# Shaping a minibinder against a bacterial monooxygenase

The target was an antibiotic biosynthesis monooxygenase from Hyphomicrobiales.

Target sequence: MTEALEIVTFRLKPGKTAGFAAAFAAANEPVSDWLRRQPGFLSRHLAERGNSWIDVVRWQSREDAQAAAEKIMAEIGDYAAFQAIDPESIDMSHALVIASA

Starting binder, 94 residues: EEEEEEEFSPAELELVRIFVDTLIRYGVPPEEARRLGYRFVRENFKRLIRRALRRGPPEGVGRLDISIKFQIYFRAKDAAQKLKEEKKKKKKKQ

Backbone model:
Amino acid sequence: MTEALEIVTFRLKPGKTAGFAAAFAAANEPVSDWLRRQPGFLSRHLAERGNSWIDVVRWQSREDAQAAAEKIMAEIGDYAAFQAIDPESIDMSHALVIASA
Amino acid sequence: EEEEEEEFSPAELELVRIFVDTLIRYGVPPEEARRLGYRFVRENFKRLIRRALRRGPPEGVGRLDISIKFQIYFRAKDAAQKLKEEKKKKKKKQ
């Protein structure tokens, strides 16, 4: 069983950038709760980088990451955190974990 | 030379299907959704798909990654929402 990283980068919609980080972090608490309940969830790190954001989720397998990705929008797509994201800025990628320390 | 094939691969056609199905789910009429889906993928995602394939050994990796499918879903949902807002603004200004 090979762990997978799910790496998402994005920007927030105009008017949501300056001084919004704390509110965005709070809005993401329900998203993290949903993720913790998904089979194979291991950890989540949501980080701010200048005008952009990096969301890294570690999964026990690529299959678990895919299953969650296929249902997340149907189940919690109306959560406030997702409405703040500029959808044209989203970049999602996956990587298989070769080594952990 | 950055010119690429104009023909859609089976994987690219899958992206069109996801985009169209999502538009229909969010209330776009089917004929409009099909036209918008092919146009959108041709105009906005074909360059992105080519860039992603250039980064690695795409022919050796196989089919499109779930991350690209997720991106298409999110873009289609937002496009449907924007169409609804534009129609509401036009009605209010009439």

The target site spanned helices, loops and a strand, mostly between A69 and H94. It mixed nonpolar residues such as M73, F82, I90 and M92 with charged ones such as K13, E70 and E88.

All structures here were modeled, and every effect on binding is a prediction rather than a measurement. Each round made substitutions in the incumbent, the best binder so far.

## Round 1: Y73W and F74V

Y73W with F74V, both in helix 3, was predicted to leave binding about the same. Binder Y73 had rested on target M73, and F74 on target M73, I85, P87 and I90. The variant enlarged one side chain and shrank the other, but could not be placed reliably. The starting design stayed.

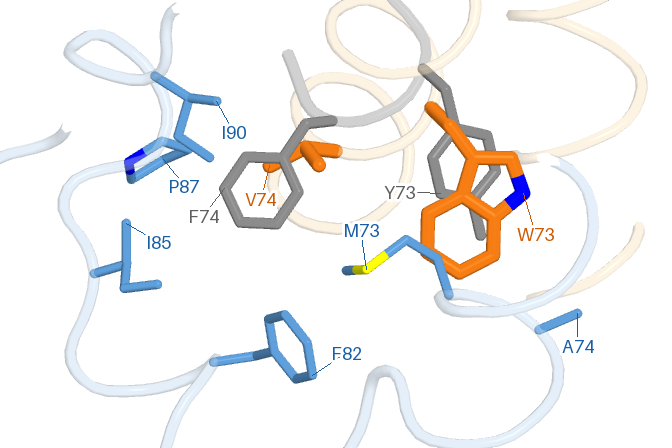
Y73W and F74V, with old side chains gray and new ones orange, near target M73, P87 and I90 in blue. Throughout, dashed lines are the polar contacts of just the one model drawn; the description keeps to bonds found in a majority of the models.

## Round 2: S67Y and Q71I

S67Y and Q71I in helix 3 were predicted to be tolerated, and were not kept. Binder S67 had touched target M92, while Q71 hydrogen-bonded to the target I90 backbone. An isoleucine side chain cannot make that bond, but an uncertain pose left the new contacts unknown.

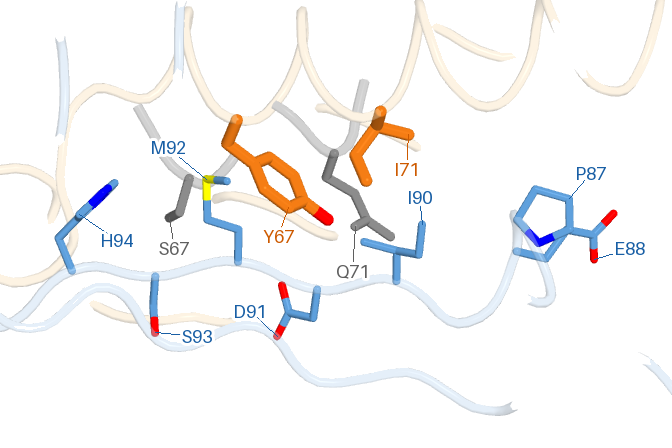
S67Y and Q71I near target I90, D91 and M92.

## Round 3: D65S and D78A

Removing two helix 3 charges through D65S and D78A had little predicted effect. Position 65 made no lasting contact either way. Alanine preserved the packing on target P87, and binder Q71 gained a hydrogen bond to target D91. The incumbent remained.

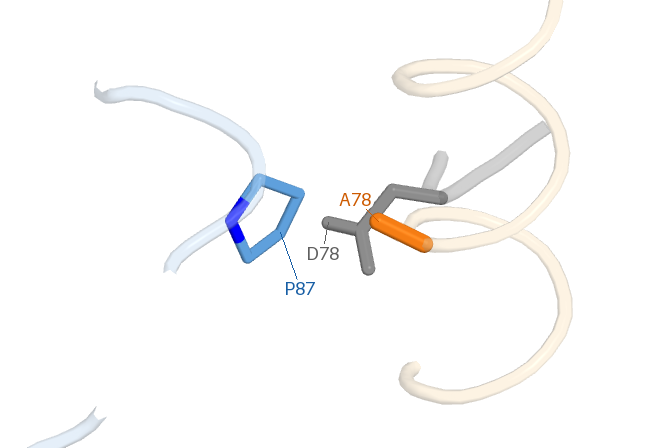
D78A beside target P87.

## Round 4: D65E and R75H

D65E with R75H, again in helix 3, was predicted to be neutral and was set aside. Binder D65 had lacked a steady partner, whereas R75 lay against target E88. No dependable pose showed what their replacements did.

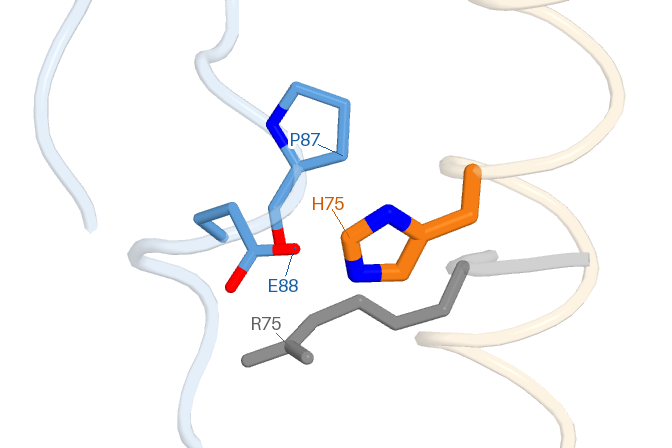
R75H near target P87 and E88.

## Round 5: I66V and F74M

I66V and F74M were predicted to strengthen binding, and both entered the incumbent. On helix 3, position 66 shifted from target E70 to A69. Binder M74 kept target M73 and P87, exchanging I85 and I90 for F82. Flexible methionine may have fitted this nonpolar patch better than a rigid ring, though neither substitution was tested alone.

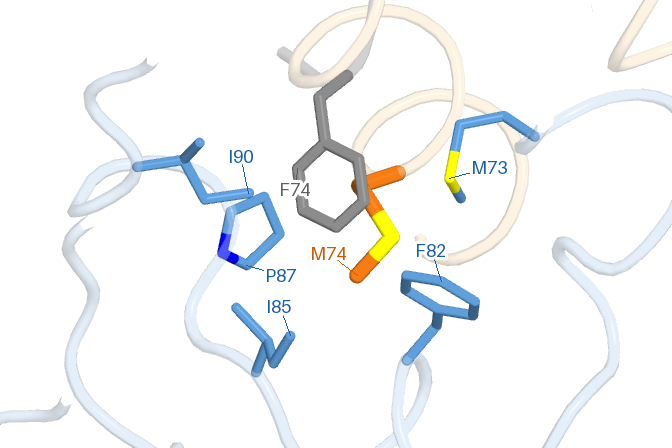
F74M among target M73, F82, I85, P87 and I90.

## Round 6: Y73R and R75H

Together, Y73R and R75H in helix 3 were predicted to boost binding and were carried forward. Tyrosine had packed on target M73 and A74; arginine kept M73 and formed a salt bridge with target E70. Histidine still touched target P87 and E88 but lost the E88 salt bridge, while binder R47 gained one. Binder Y26 lost its hydrogen bond to target D78. Better charge pairing plausibly explained the joint gain.

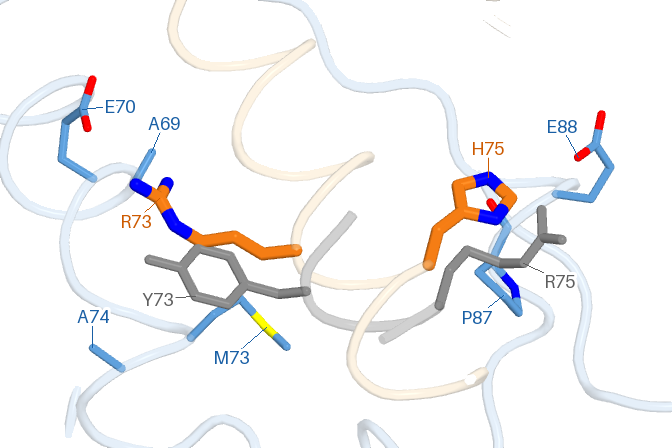
Y73R and R75H near target E70, M73, P87 and E88.

## Round 7: E59R and D78Y

E59R with D78Y was predicted to be severely damaging and was rejected. The binder's loop residue E59 had formed a salt bridge with target R62, and its helix 3 residue D78 another with target K13, while touching P87. The variant had no reliable pose. Charge repulsion or tyrosine's bulk could have been responsible.

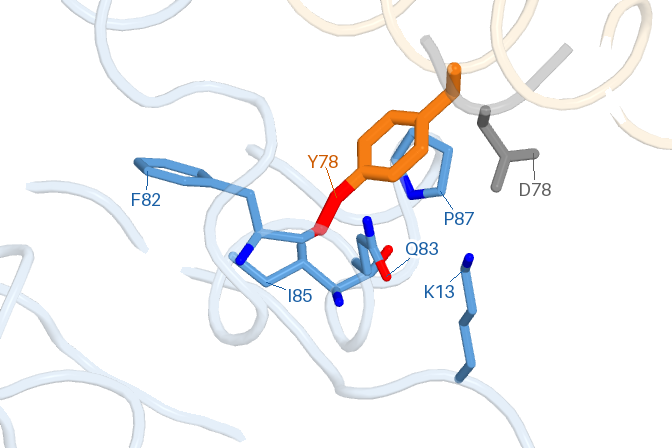
D78Y near target K13, Q83 and P87.

## Round 8: G56N and K77A

G56N and K77A were predicted to be advantageous, giving a new incumbent. Loop position 56, previously without a steady partner, now grazed target D91 and S93. In helix 3, lysine had lain against target G77 and D78, whereas alanine only brushed the surface.

Binder Y26 took up both contacts and hydrogen-bonded to the target G77 backbone, suggesting that the shorter side chain made room. The pair prevailed despite losses elsewhere, including binder K69's salt bridge to target E70.

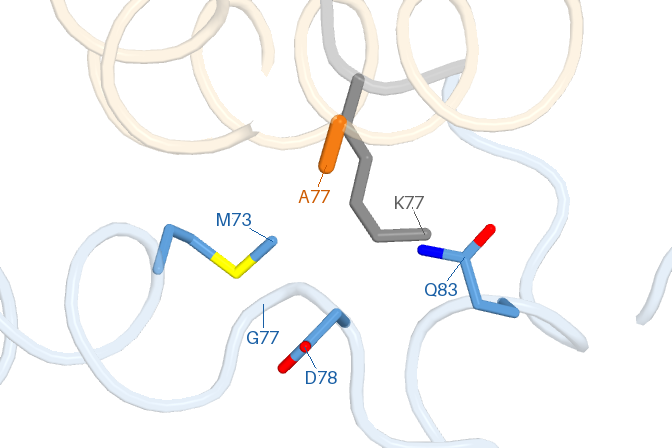
K77A near target M73, G77, D78 and Q83.

## Round 9: R51Q and Q81E

Predicted binding barely moved with R51Q and Q81E, so the incumbent stood. In helix 2, glutamine gave up arginine's salt bridge to target E88 but still hydrogen-bonded to that residue. Position 81 in helix 3 stayed against target Q83. New bonds from binder R55 and R73 to the target backbone may have compensated.

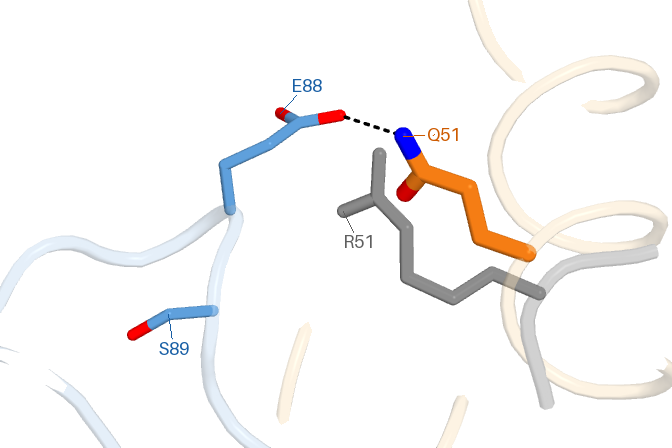
R51Q beside target E88 and S89.

## Round 10: R25Y

R25Y in helix 1 was predicted to weaken binding and was dropped. Arginine had packed against target A74 and hydrogen-bonded to its backbone, while tyrosine hardly reached it. Neighboring binder Y26 also lost hold of target G77. These losses apparently outweighed new contacts elsewhere.

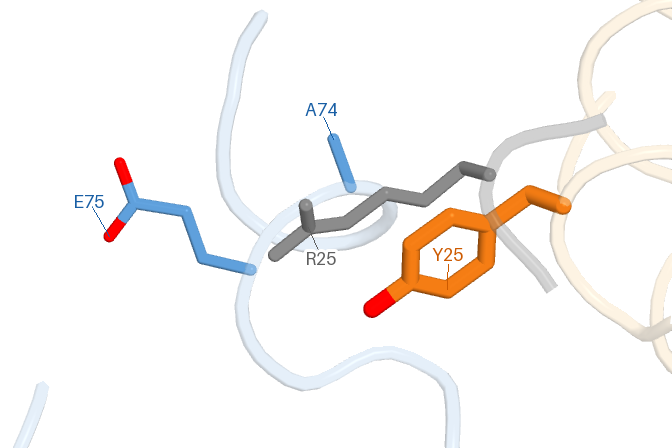
R25Y beside target A74 and E75.

## Round 11: R55L and R73F

R55L with R73F was predicted to diminish binding, and neither was kept. Leucine in helix 2 retained target D91 and added S93. Phenylalanine in helix 3 retained target M73 but forfeited the E70 salt bridge. Binder R51 also switched its salt bridge from target E88 to D91. Removing two positive charges probably suited this acidic surface poorly.

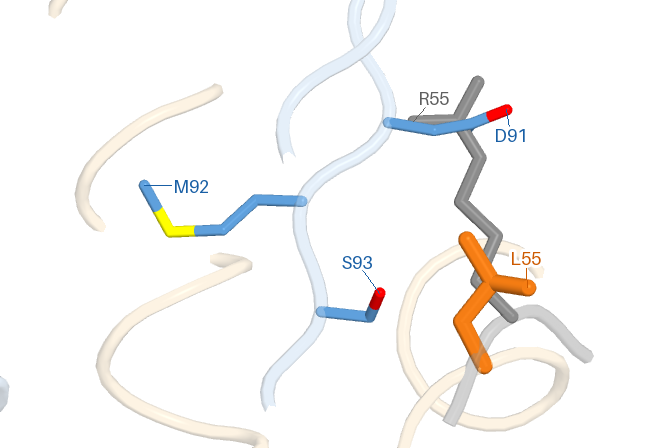
R55L near target D91, M92 and S93, with the old binder laid onto the new pose.

## Round 12: R25Y and F70M

Paired with F70M, R25Y was predicted to be tolerated, leaving the incumbent in place. This time tyrosine preserved the bond to the target A74 backbone and also touched E75. In helix 3, methionine kept target I72, M73 and M92, trading I90 for A69. The cost of R25Y thus seemed to depend on its surroundings.

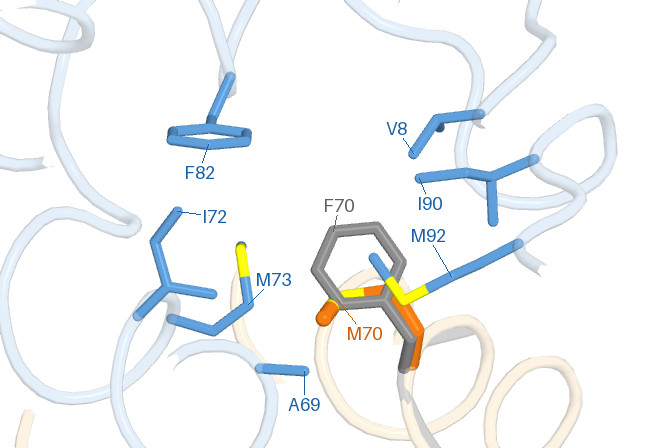
F70M among target A69, I72, M73, I90 and M92.

## Round 13: R47Y

R47Y in helix 2 was predicted to be damaging and was discarded. A hydrogen bond to the target E88 backbone replaced arginine's salt bridge, and binder R51 lost its own bridge to E88. Losing both likely mattered more than binder K69 regaining target E70.

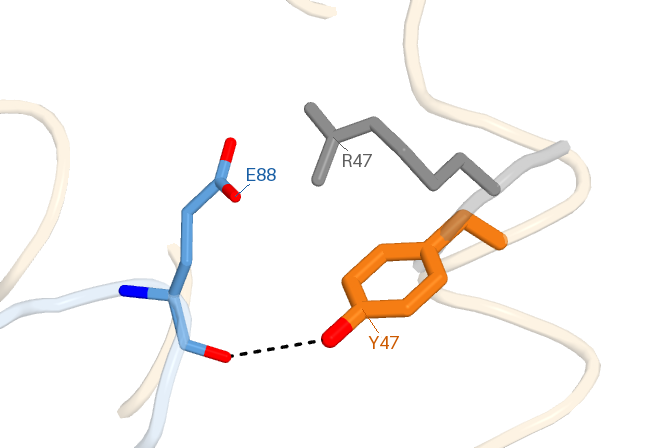
R47Y beside target E88.

## Round 14: M74F and A77P

M74F with A77P was predicted to weaken binding sharply, so the incumbent held. Binder M74 had by now contacted target M73, F82, I85, P87 and I90, while A77 skimmed the surface. The variant could not be positioned with confidence. Proline may have disrupted helix 3, but its effect could not be separated from phenylalanine's return.

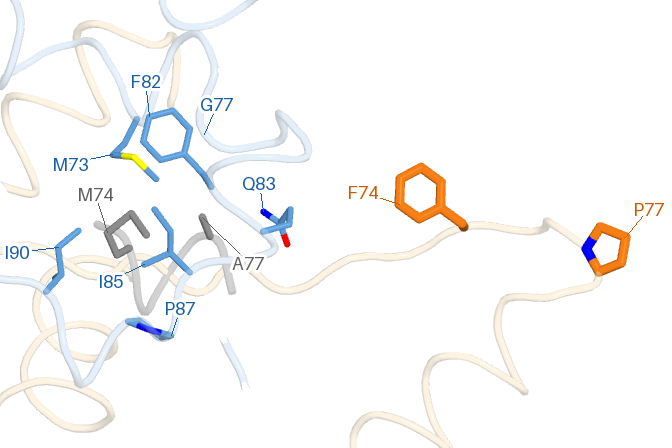
M74F and A77P near target M73, G77, F82 and P87, with the variant laid onto the earlier design's pose.

## Round 15: D78N

D78N in helix 3 was predicted to boost binding and was adopted. Aspartate had paired with target K13 and touched P87; asparagine instead hydrogen-bonded to target Q83. Binder Y26, R73 and A77 gained contacts with target A74, E70 and G77, respectively. As round 3 had suggested, negative charge here appeared dispensable.

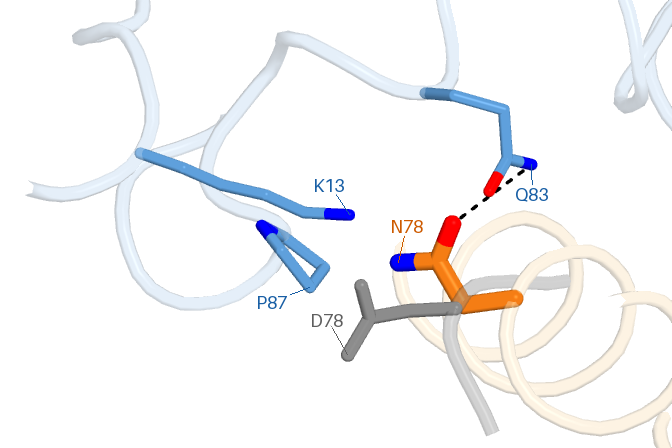
D78N near target K13, Q83 and P87.

## Round 16: R25K

R25K was predicted to make little difference and was not retained. Both long, positive side chains reached from helix 1 to target A74, consistent with a conservative exchange.

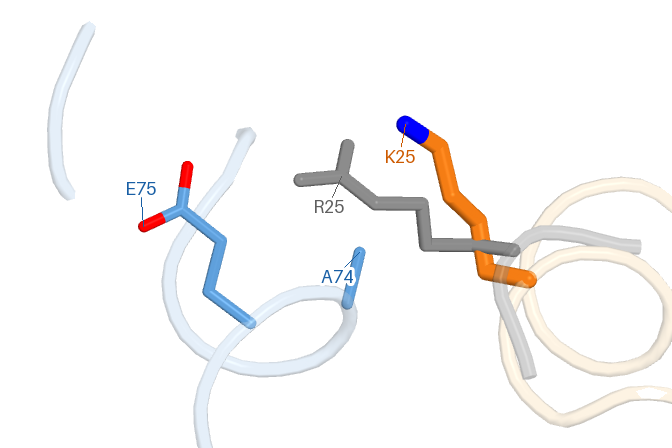
R25K beside target A74 and E75.

## Round 17: P58G and K69R

P58G in a loop and K69R in helix 3 were predicted to strengthen binding, and both were kept. Neither position steadily touched the target before or after, so the contacts did not explain the gain.

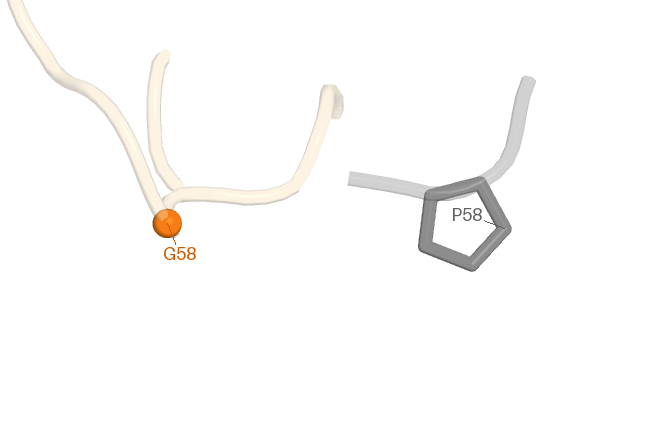
P58G, with the old binder laid onto the new pose and no target residue near enough to draw.

## What this target wants from a binder

The round 17 design was the overall best, with a confidently modeled interface and predicted binding far better than at the start. It carried G56N, P58G, I66V, K69R, Y73R, F74M, R75H, K77A and D78N.

Final sequence: EEEEEEEFSPAELELVRIFVDTLIRYGVPPEEARRLGYRFVRENFKRLIRRALRRNPGEGVGRLDVSIRFQIRMHAANAAQKLKEEKKKKKKKQ

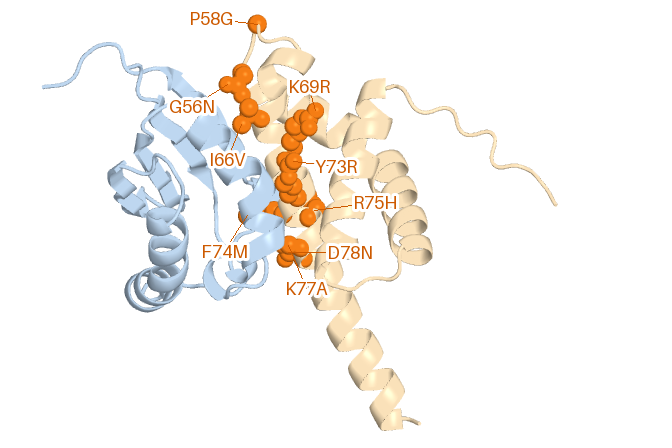
The final complex, with the target pale blue, the binder pale orange and substituted side chains as orange spheres.

The predictions favored a nonpolar center on helix 3: binder V66 and F70 against target M92, and binder F70 and M74 around target M73 and I90. Around it, they favored arginines facing acids, with binder R47 and R51 at target E88, R55 at target D91, and R73 at target E70.

Binder Y26, S67 and Q71 supplied hydrogen bonds to the target backbone, and H75 another to target E88. A small residue at binder position 77 and a compact, neutral amide at 78 were also favored, although only the latter was tested alone.

The predictions argued against aromatic replacement of binder R47 and, depending on context, R25. Paired substitutions also cautioned against removing the charges at binder positions 55 and 73 together, reversing the charge at 59 while adding bulk at 78, or combining phenylalanine at 74 with proline at 77.